# Shaping a minibinder against an Asgard nucleotidyltransferase domain protein

The binder covers a largely helical surface of its target, a nucleotidyltransferase domain-containing protein from the Asgard group. Aliphatic and aromatic side chains lie there among charged ones, bordered by strand and loop residues.

Target sequence: MDVPGLPQIRQDLEWLCDLSSIQGVLLFGSYVRGEMTLQSDIDVCVIAPDAETPKEKADLLGRIWKRINADKYDVRLFEELPLHMKMNVIREHEILFCDDVPALFEYFYFYRKLWADQAHKQSLSY

Starting binder, 85 residues: MSAEEAFEKIMDLGALIWRWLKENVGPESASEFVTALYKGYFATDPDDYEGLKRFVEEVRAEADRQFGYEKFSEEVRALFEELLQ

Here is the predicted structure of the unmutated complex.
């Protein structure tokens, strides 16, 4: 199979760790679910809460885009994902890089709580 | 116990286990175990206390199998017992 394993993906993407605003790099989507086809891109989620302004986000994505192999990797910024996609990432991911896992999940808790509040509407219970 | 109290205890548990594993086993084991703990917790229903207790029992059993439960600090073991009360 031509789908790369985690060691190769880590090798391809380790340079992301040199970018100061990134707190985590996760895989998500079909790769993590074991549903990749030969034509699928690998979904990568970058966690960067310290890139707060639109300019900071654009600068970060621009630096990533200049170096990433876009034929293989589809990079998304977690902070720009719609809530349901944020929750998909939180539920089903592989960590490529993260220095402080408890801090990452403390950050994720805000979105889990927001999602749970919306899911408690009568039509969405159960 | 409220959902917020449970969250705080689970986060504390994860942080203590993570620190202990980093210092005594290694950062890769710490990351792997604690990521699975938090992902598992986030998959529980925040209003289902029985489900949370079953989850915590599973985490304790896995910690014991991989590392030896009695080797963890008193603080870690106390939090497990508190969550299982």
């Amino acid at each position: 199979m031509d789908v790369p394993g985690l060691p190769q993906i880590r090798q391809d993407l380790e340079w992301l760790c040199d970018l100061s605003s990134i707190q985590g790099v996760l895989l998500f989507g079909s790769y993590v679910r074991g549903e990749m086809t030969l034509q699928s891109d690998i979904d990568v989620c970058v966690i960067a809460p310290d890139a707060e302004t639109p300019k900071e986000k654009a600068d970060l994505l621009g630096r990533i885009w200049k170096r990433i192999n876009a034929d293989k990797y589809d990079v998304r910024l977690f902070e720009e994902l719609p809530l349901h996609m944020k929750m998909n990432v939180i539920r089903e991911h592989e960590i490529l890089f993260c220095d402080d896992v408890p801090a990452l999940f403390e950050y994720f808790y805000f979105y889990r709580k927001l999602w749970a509040d919306q899911a408690h509407k009568q039509s969405l219970s159960y | 116990m409220s959902a917020e109290e449970a969250f705080e205890k689970i986060m504390d548990l994860g942080a203590l286990i993570w620190r202990w594993l980093k210092e005594n086993v290694g950062p890769e084991s710490a990351s792997e175990f604690v990521t699975a703990l938090y992902k598992g917790y986030f998959a529980t229903d925040p209003d289902d206390y029985e489900g949370l207790k079953r989850f915590v029992e599973e985490v304790r059993a896995e910690a014991d199998r991989q590392f030896g439960y009695e080797k963890f600090s008193e603080e870690v073991r106390a939090l497990f017992e508190e969550l299982l009360q």

Every structure and outcome here is computed, not measured. Each step modifies the current lead, the best design so far, and is compared with it. Replaced residues belong to the binder, and the residues they touch belong to the target.

## Step 1

Would Y to Q at position 38 and Y to H at position 41 improve the binder? In helix 2, Y38 rests on V101, P102 and F105, while Y41 grazes R112.

Probably not; it looks far worse. The model cannot place the binder confidently. Losing Y38's hydrophobic cover is a plausible cause, though either replacement could contribute.

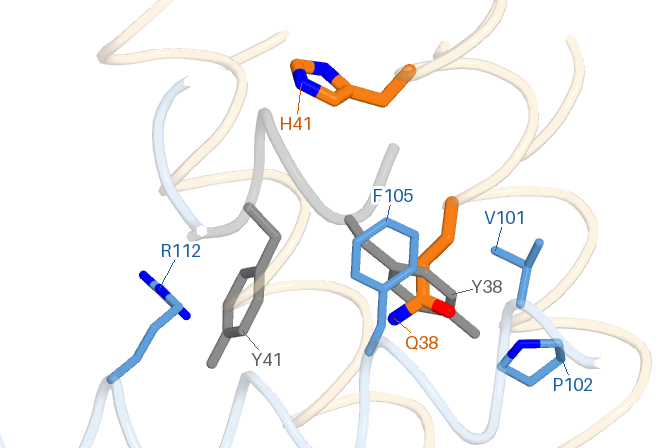
Y to Q at 38 and Y to H at 41, old side chains gray and new orange, with target V101, P102, F105 and R112 in blue. Dashes in these pictures mark polar contacts in a single prediction; only those that persist from model to model count as bonds in the text.

## Step 2

Are F to I at position 7 and Y to F at position 38 predicted to strengthen or weaken binding? F7, in helix 1, lies against Y109; Y38 covers V101, P102 and F105.

Neither; predicted binding stays about the same. I7 still meets Y109, and F38 keeps P102 and F105, suggesting that the tyrosine hydroxyl is dispensable.

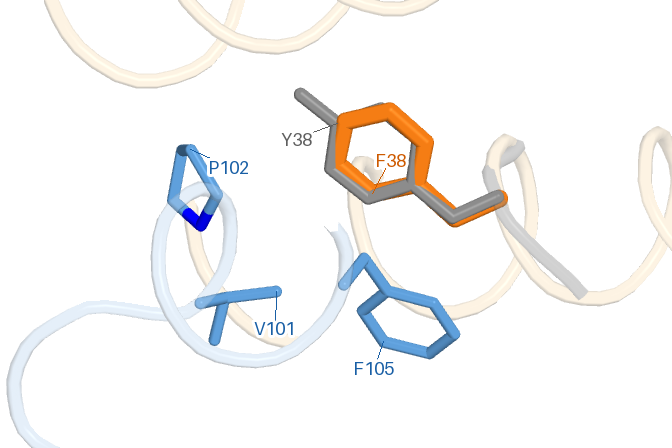
Y to F at 38, beside target V101, P102 and F105.

## Step 3

Do Y to I at position 38 and Y to F at position 41 affect binding at all? Y38 sits over V101, P102 and F105; Y41 brushes R112.

Yes, they are predicted to weaken it greatly. No reliable arrangement emerges. Hydrophobicity alone may not suffice at 38, but F41 clouds that inference.

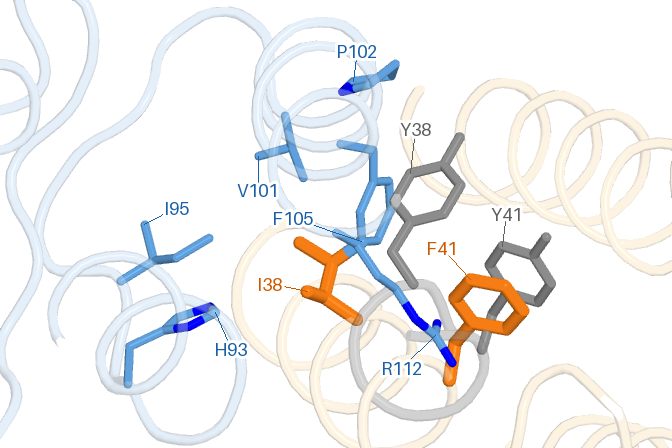
Y to I at 38 and Y to F at 41, with target V101, P102, F105 and R112.

## Step 4

True or false: E to Y at position 4 and T to F at position 35 would favor binding. E4 hydrogen-bonds to Y109 and forms a salt bridge with K113; T35, in helix 2, touches I95 and F105.

False; predicted binding is far worse. Y4 gives up both polar interactions. F35 adds H93, but binder K39 loses F105, possibly through crowding.

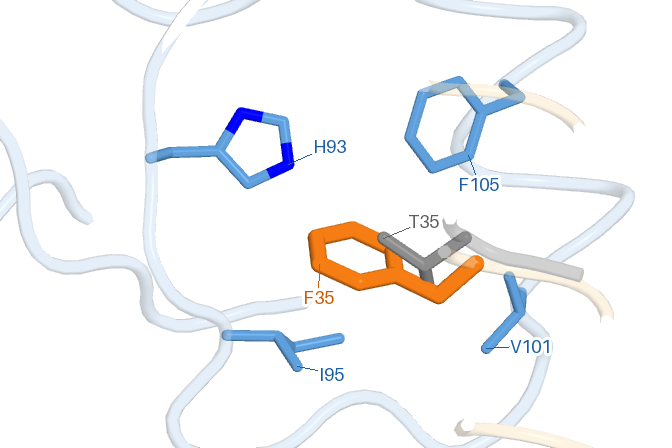
T to F at 35, among target H93, I95, V101 and F105.

## Step 5

Would F to W at position 42 and P to S at position 46 help? F42 nestles among I90, F105, F108, Y109 and R112, and its backbone hydrogen-bonds to R112. P46, in a loop, grazes R112.

Probably not; the design looks unchanged. W42 loses F105 and Y109 but keeps the rest, and S46 makes no lasting contact. The site apparently tolerates a larger ring.

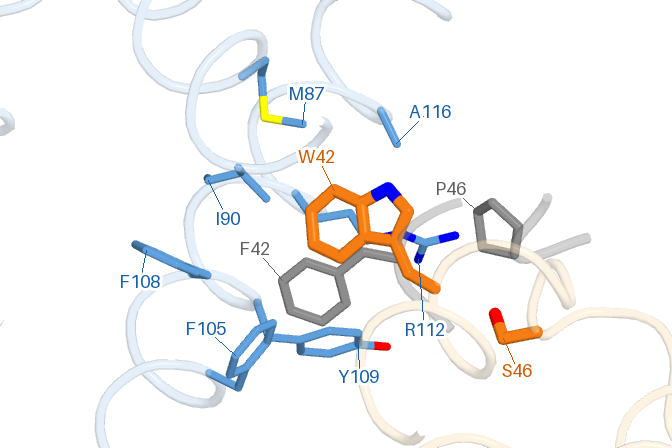
F to W at 42 and P to S at 46, near target I90, F108 and R112.

## Step 6

Should S to L at position 31 and T to F at position 35 strengthen or weaken binding? S31, in helix 2, skims V101; T35 meets I95 and F105.

They are predicted to weaken it. L31 makes only glancing contacts, while F35 additionally reaches L26, H93 and V101. Binder K39 again loses F105, hinting that phenylalanine is too bulky at 35.

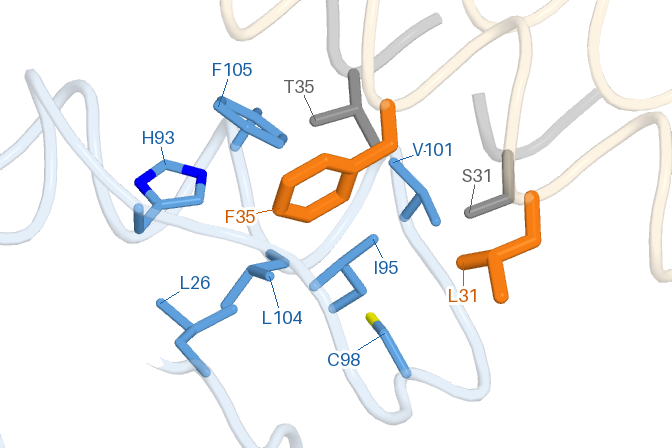
S to L at 31 and T to F at 35, near target H93, I95, V101 and F105.

## Step 7

Do W to I at position 18 and K to Q at position 39 make any difference? W18, in helix 1, covers D100 and P102. K39, in helix 2, touches H93 and F105 and hydrogen-bonds to the H93 backbone.

Yes, modelled binding weakens. Q39 keeps similar contacts, but I18 no longer engages the target and binder A15 loses P102. The missing tryptophan ring is the likelier cause.

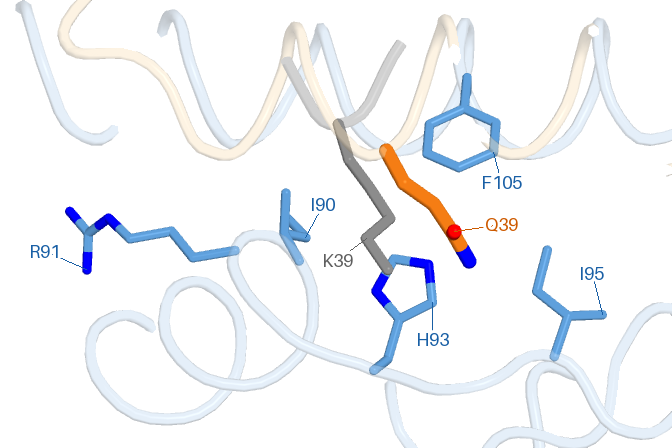
K to Q at 39, beside target H93 and F105.

## Step 8

True or false: T to I at position 35 and E to L at position 82 would favor binding. T35 touches I95 and F105; E82, in helix 4, has no lasting target contact.

True, by prediction, and this becomes the current lead. I35 lies against I95 and V101, while L82 stays off the interface. A compact nonpolar side chain plausibly suits these aliphatic neighbors, though L82 may contribute indirectly.

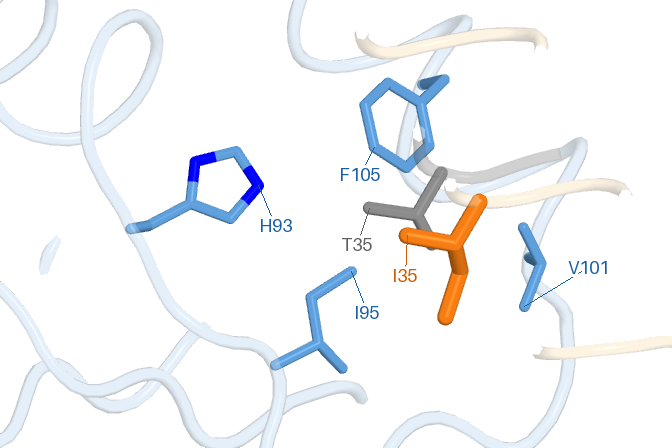
T to I at 35, near target I95, V101 and F105.

## Step 9

Would A to S at position 15 and S to D at position 31 improve the binder? A15, in helix 1, touches P102; S31 skims V101.

Probably, yes, and both are carried forward. S15 keeps P102, and D31 settles against V101. That closer fit may help, but the contacts do not explain a preference for polar residues.

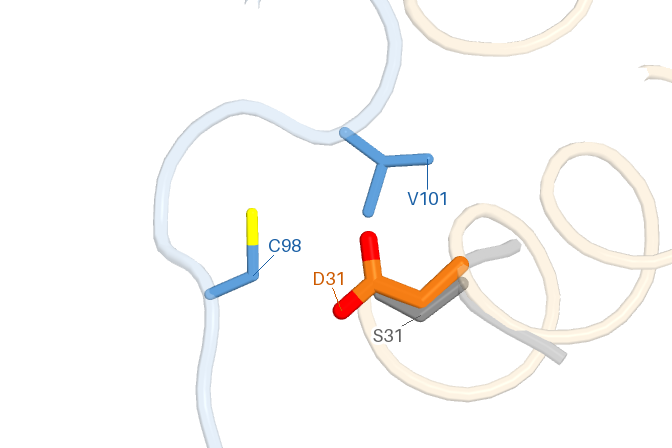
S to D at 31, beside target C98 and V101.

## Step 10

Should S to E at position 29 and V to I at position 76 strengthen or weaken binding? These residues, in helices 2 and 4, make no lasting target contact.

Neither; predicted binding is about level. Both replacements also stay clear of the target.

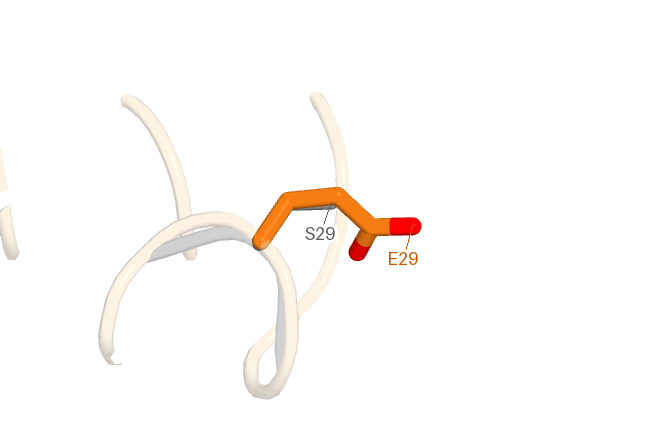
S to E at 29, with no target residue close enough to draw.

## Step 11

Do F to Y at position 7 and M to I at position 11 affect binding? In the current lead's helix 1, F7 touches E106 and Y109, and M11 touches P102 and E106.

Yes, they are predicted to weaken it. Both new residues rest only on Y109, and binder F42 loses its hydrogen bond to R112. Branched isoleucine may lack methionine's flexible reach.

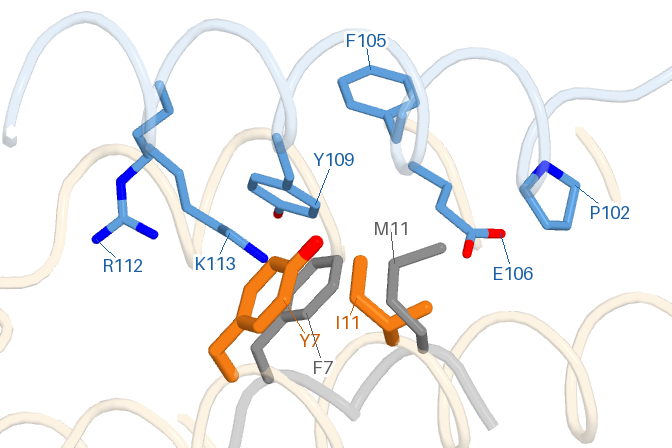
F to Y at 7 and M to I at 11, near target P102, E106 and Y109.

## Step 12

True or false: F to Y at position 7 and G to D at position 26 would favor binding. F7 meets E106 and Y109; G26 lies in a loop off the interface.

False; predicted binding is essentially unaffected. Y7 keeps Y109, D26 gains no contact, and binder M11 loses P102. Since Y7 is tolerated here, I11 becomes the likelier culprit in step 11.

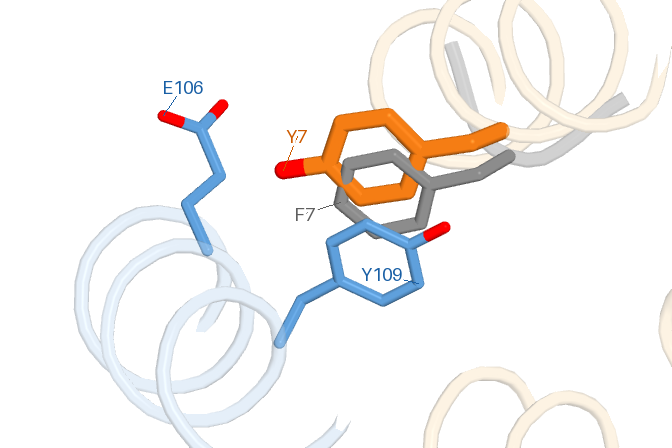
F to Y at 7, beside target E106 and Y109.

## Step 13

Would A to M at position 3 and K to L at position 39 help? A3, in helix 1, grazes Y109; K39 touches F105 and H93, hydrogen-bonding to the latter's backbone.

Probably not; it looks worse. M3 makes no lasting contact, and L39 keeps only F105. Leucine's side chain cannot donate a hydrogen bond, which may explain the decline.

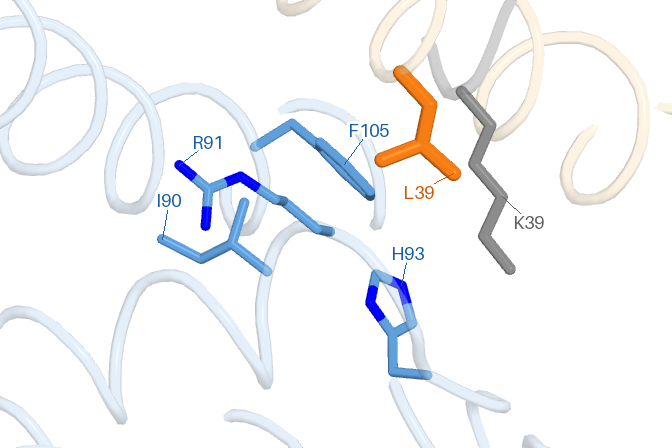
K to L at 39, near target H93 and F105.

## Step 14

Should Y to L at position 41 and A to R at position 78 strengthen or weaken binding? Y41 brushes Y109 and R112; A78, in helix 4, is off the interface.

They are predicted to strengthen it, giving a new lead. L41 only grazes R112 and R78 makes no lasting contact, but binder F7 gains R112 and binder E8 hydrogen-bonds to Y109. The pair may let helix 1 seat better.

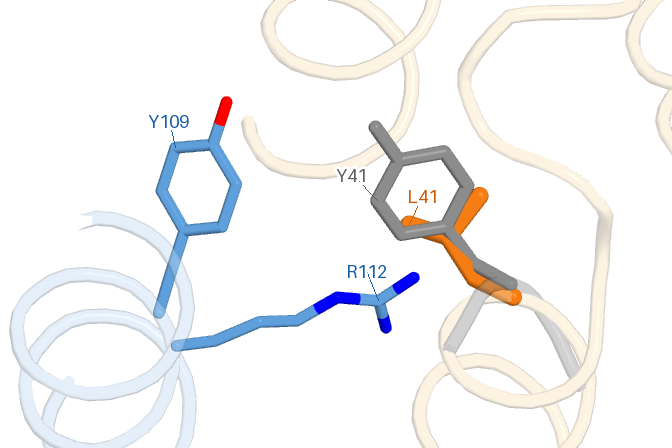
Y to L at 41, beside target Y109 and R112.

## Step 15

Do G to N at position 14 and L to N at position 41 matter? G14, in helix 1, makes no lasting target contact; L41 grazes R112.

Yes, predicted binding weakens sharply. Their own contacts scarcely change, though the backbone hydrogen bond to R112 shifts from binder F42 to T44. Polar asparagines may disturb the binder's internal packing.

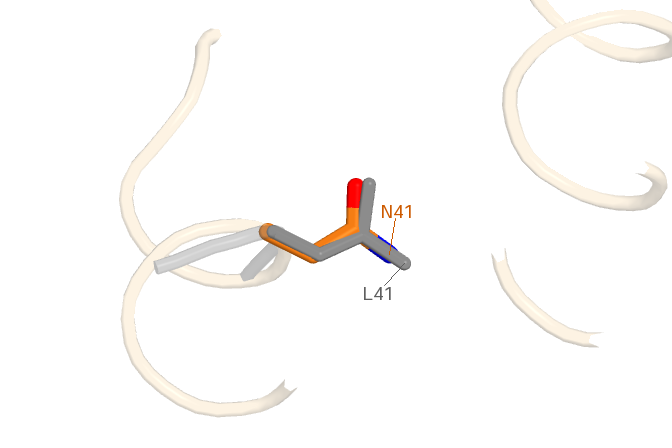
L to N at 41, with no target residue close enough to draw.

## Step 16

True or false: F to E at position 7 and E to I at position 8 would favor binding. F7 rests on Y109 and R112; E8 hydrogen-bonds to Y109 and forms a salt bridge with K113.

False; modelled binding holds about steady. I8 only skims Y109, but E7 hydrogen-bonds to it and pairs with R112. One acidic residue may compensate for the other.

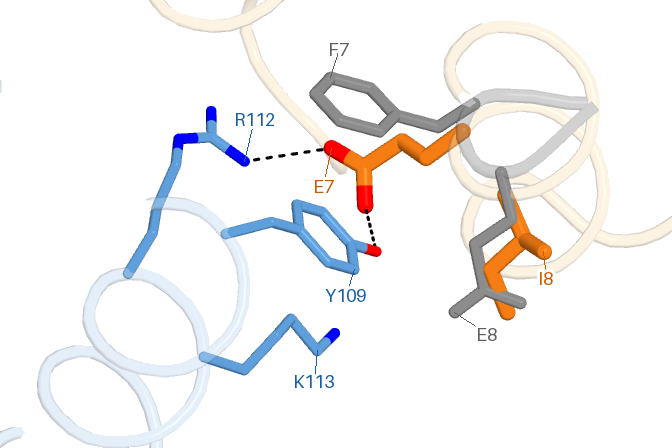
F to E at 7 and E to I at 8, with target Y109, R112 and K113.

## Step 17

Would I to V at position 35 and P to K at position 46 improve the binder? I35 meets I95 and V101; P46 brushes R112.

Probably not; it looks much the same. V35 keeps both partners, so the smaller branched side chain seems sufficient. K46 merely grazes R112 and A116.

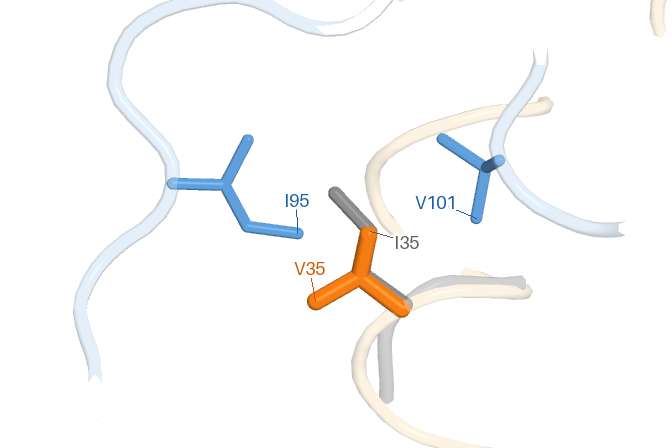
I to V at 35, beside target I95 and V101.

## Step 18

Should E to L at position 8 and Y to I at position 38 strengthen or weaken binding? E8 makes polar contacts with Y109 and K113; Y38 covers V101, P102 and F105.

They are predicted to weaken it. L8 touches Y109 without either polar interaction, and I38 retains only F105. Both losses could matter, and the latter fits a preference for a ring at 38.

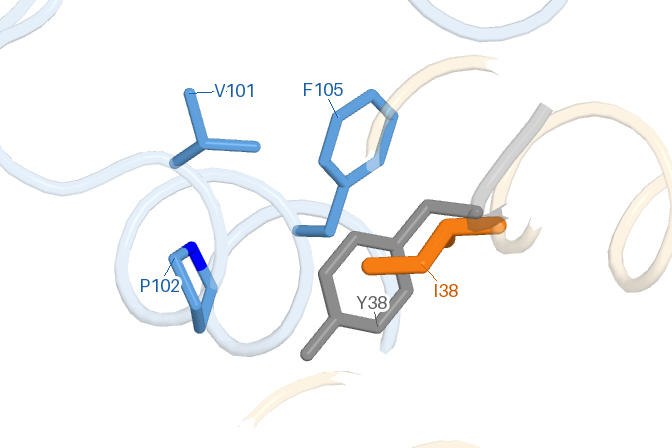
Y to I at 38, beside target V101, P102 and F105.

## What this target wants

The best design combines the replacements from steps 8, 9 and 14 and is predicted to be far better than the start.

Final binder: MSAEEAFEKIMDLGSLIWRWLKENVGPESADEFVIALYKGLFATDPDDYEGLKRFVEEVRAEADRQFGYEKFSEEVRRLFELLLQ

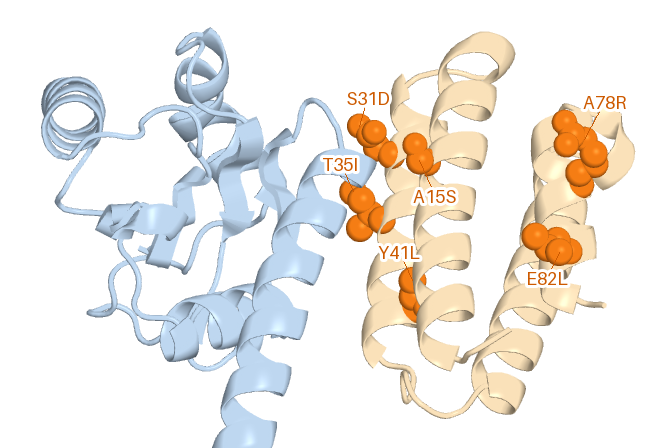
The final complex, target pale blue and binder pale orange, with side chains that differ from the start as orange spheres.

The predictions favor aromatic binder residues at 38, over target V101, P102 and F105, and at 42, among I90, F108 and R112. They favor tryptophan at 18 and flexible methionine at 11 along the same target helix, and isoleucine or valine at 35 against I95 and V101. Around this hydrophobic center, they favor a hydrogen-bond donor at 39 for H93, and acidic residues on helix 1, such as E4 and E8, facing Y109 and K113. The best design also has S15, D31 and L41.

They disfavor phenylalanine at 35, losing the ring at 18 or 38, leucine at 39, and asparagines at 14 and 41 together. Because replacements come in pairs, each single-position preference remains an inference.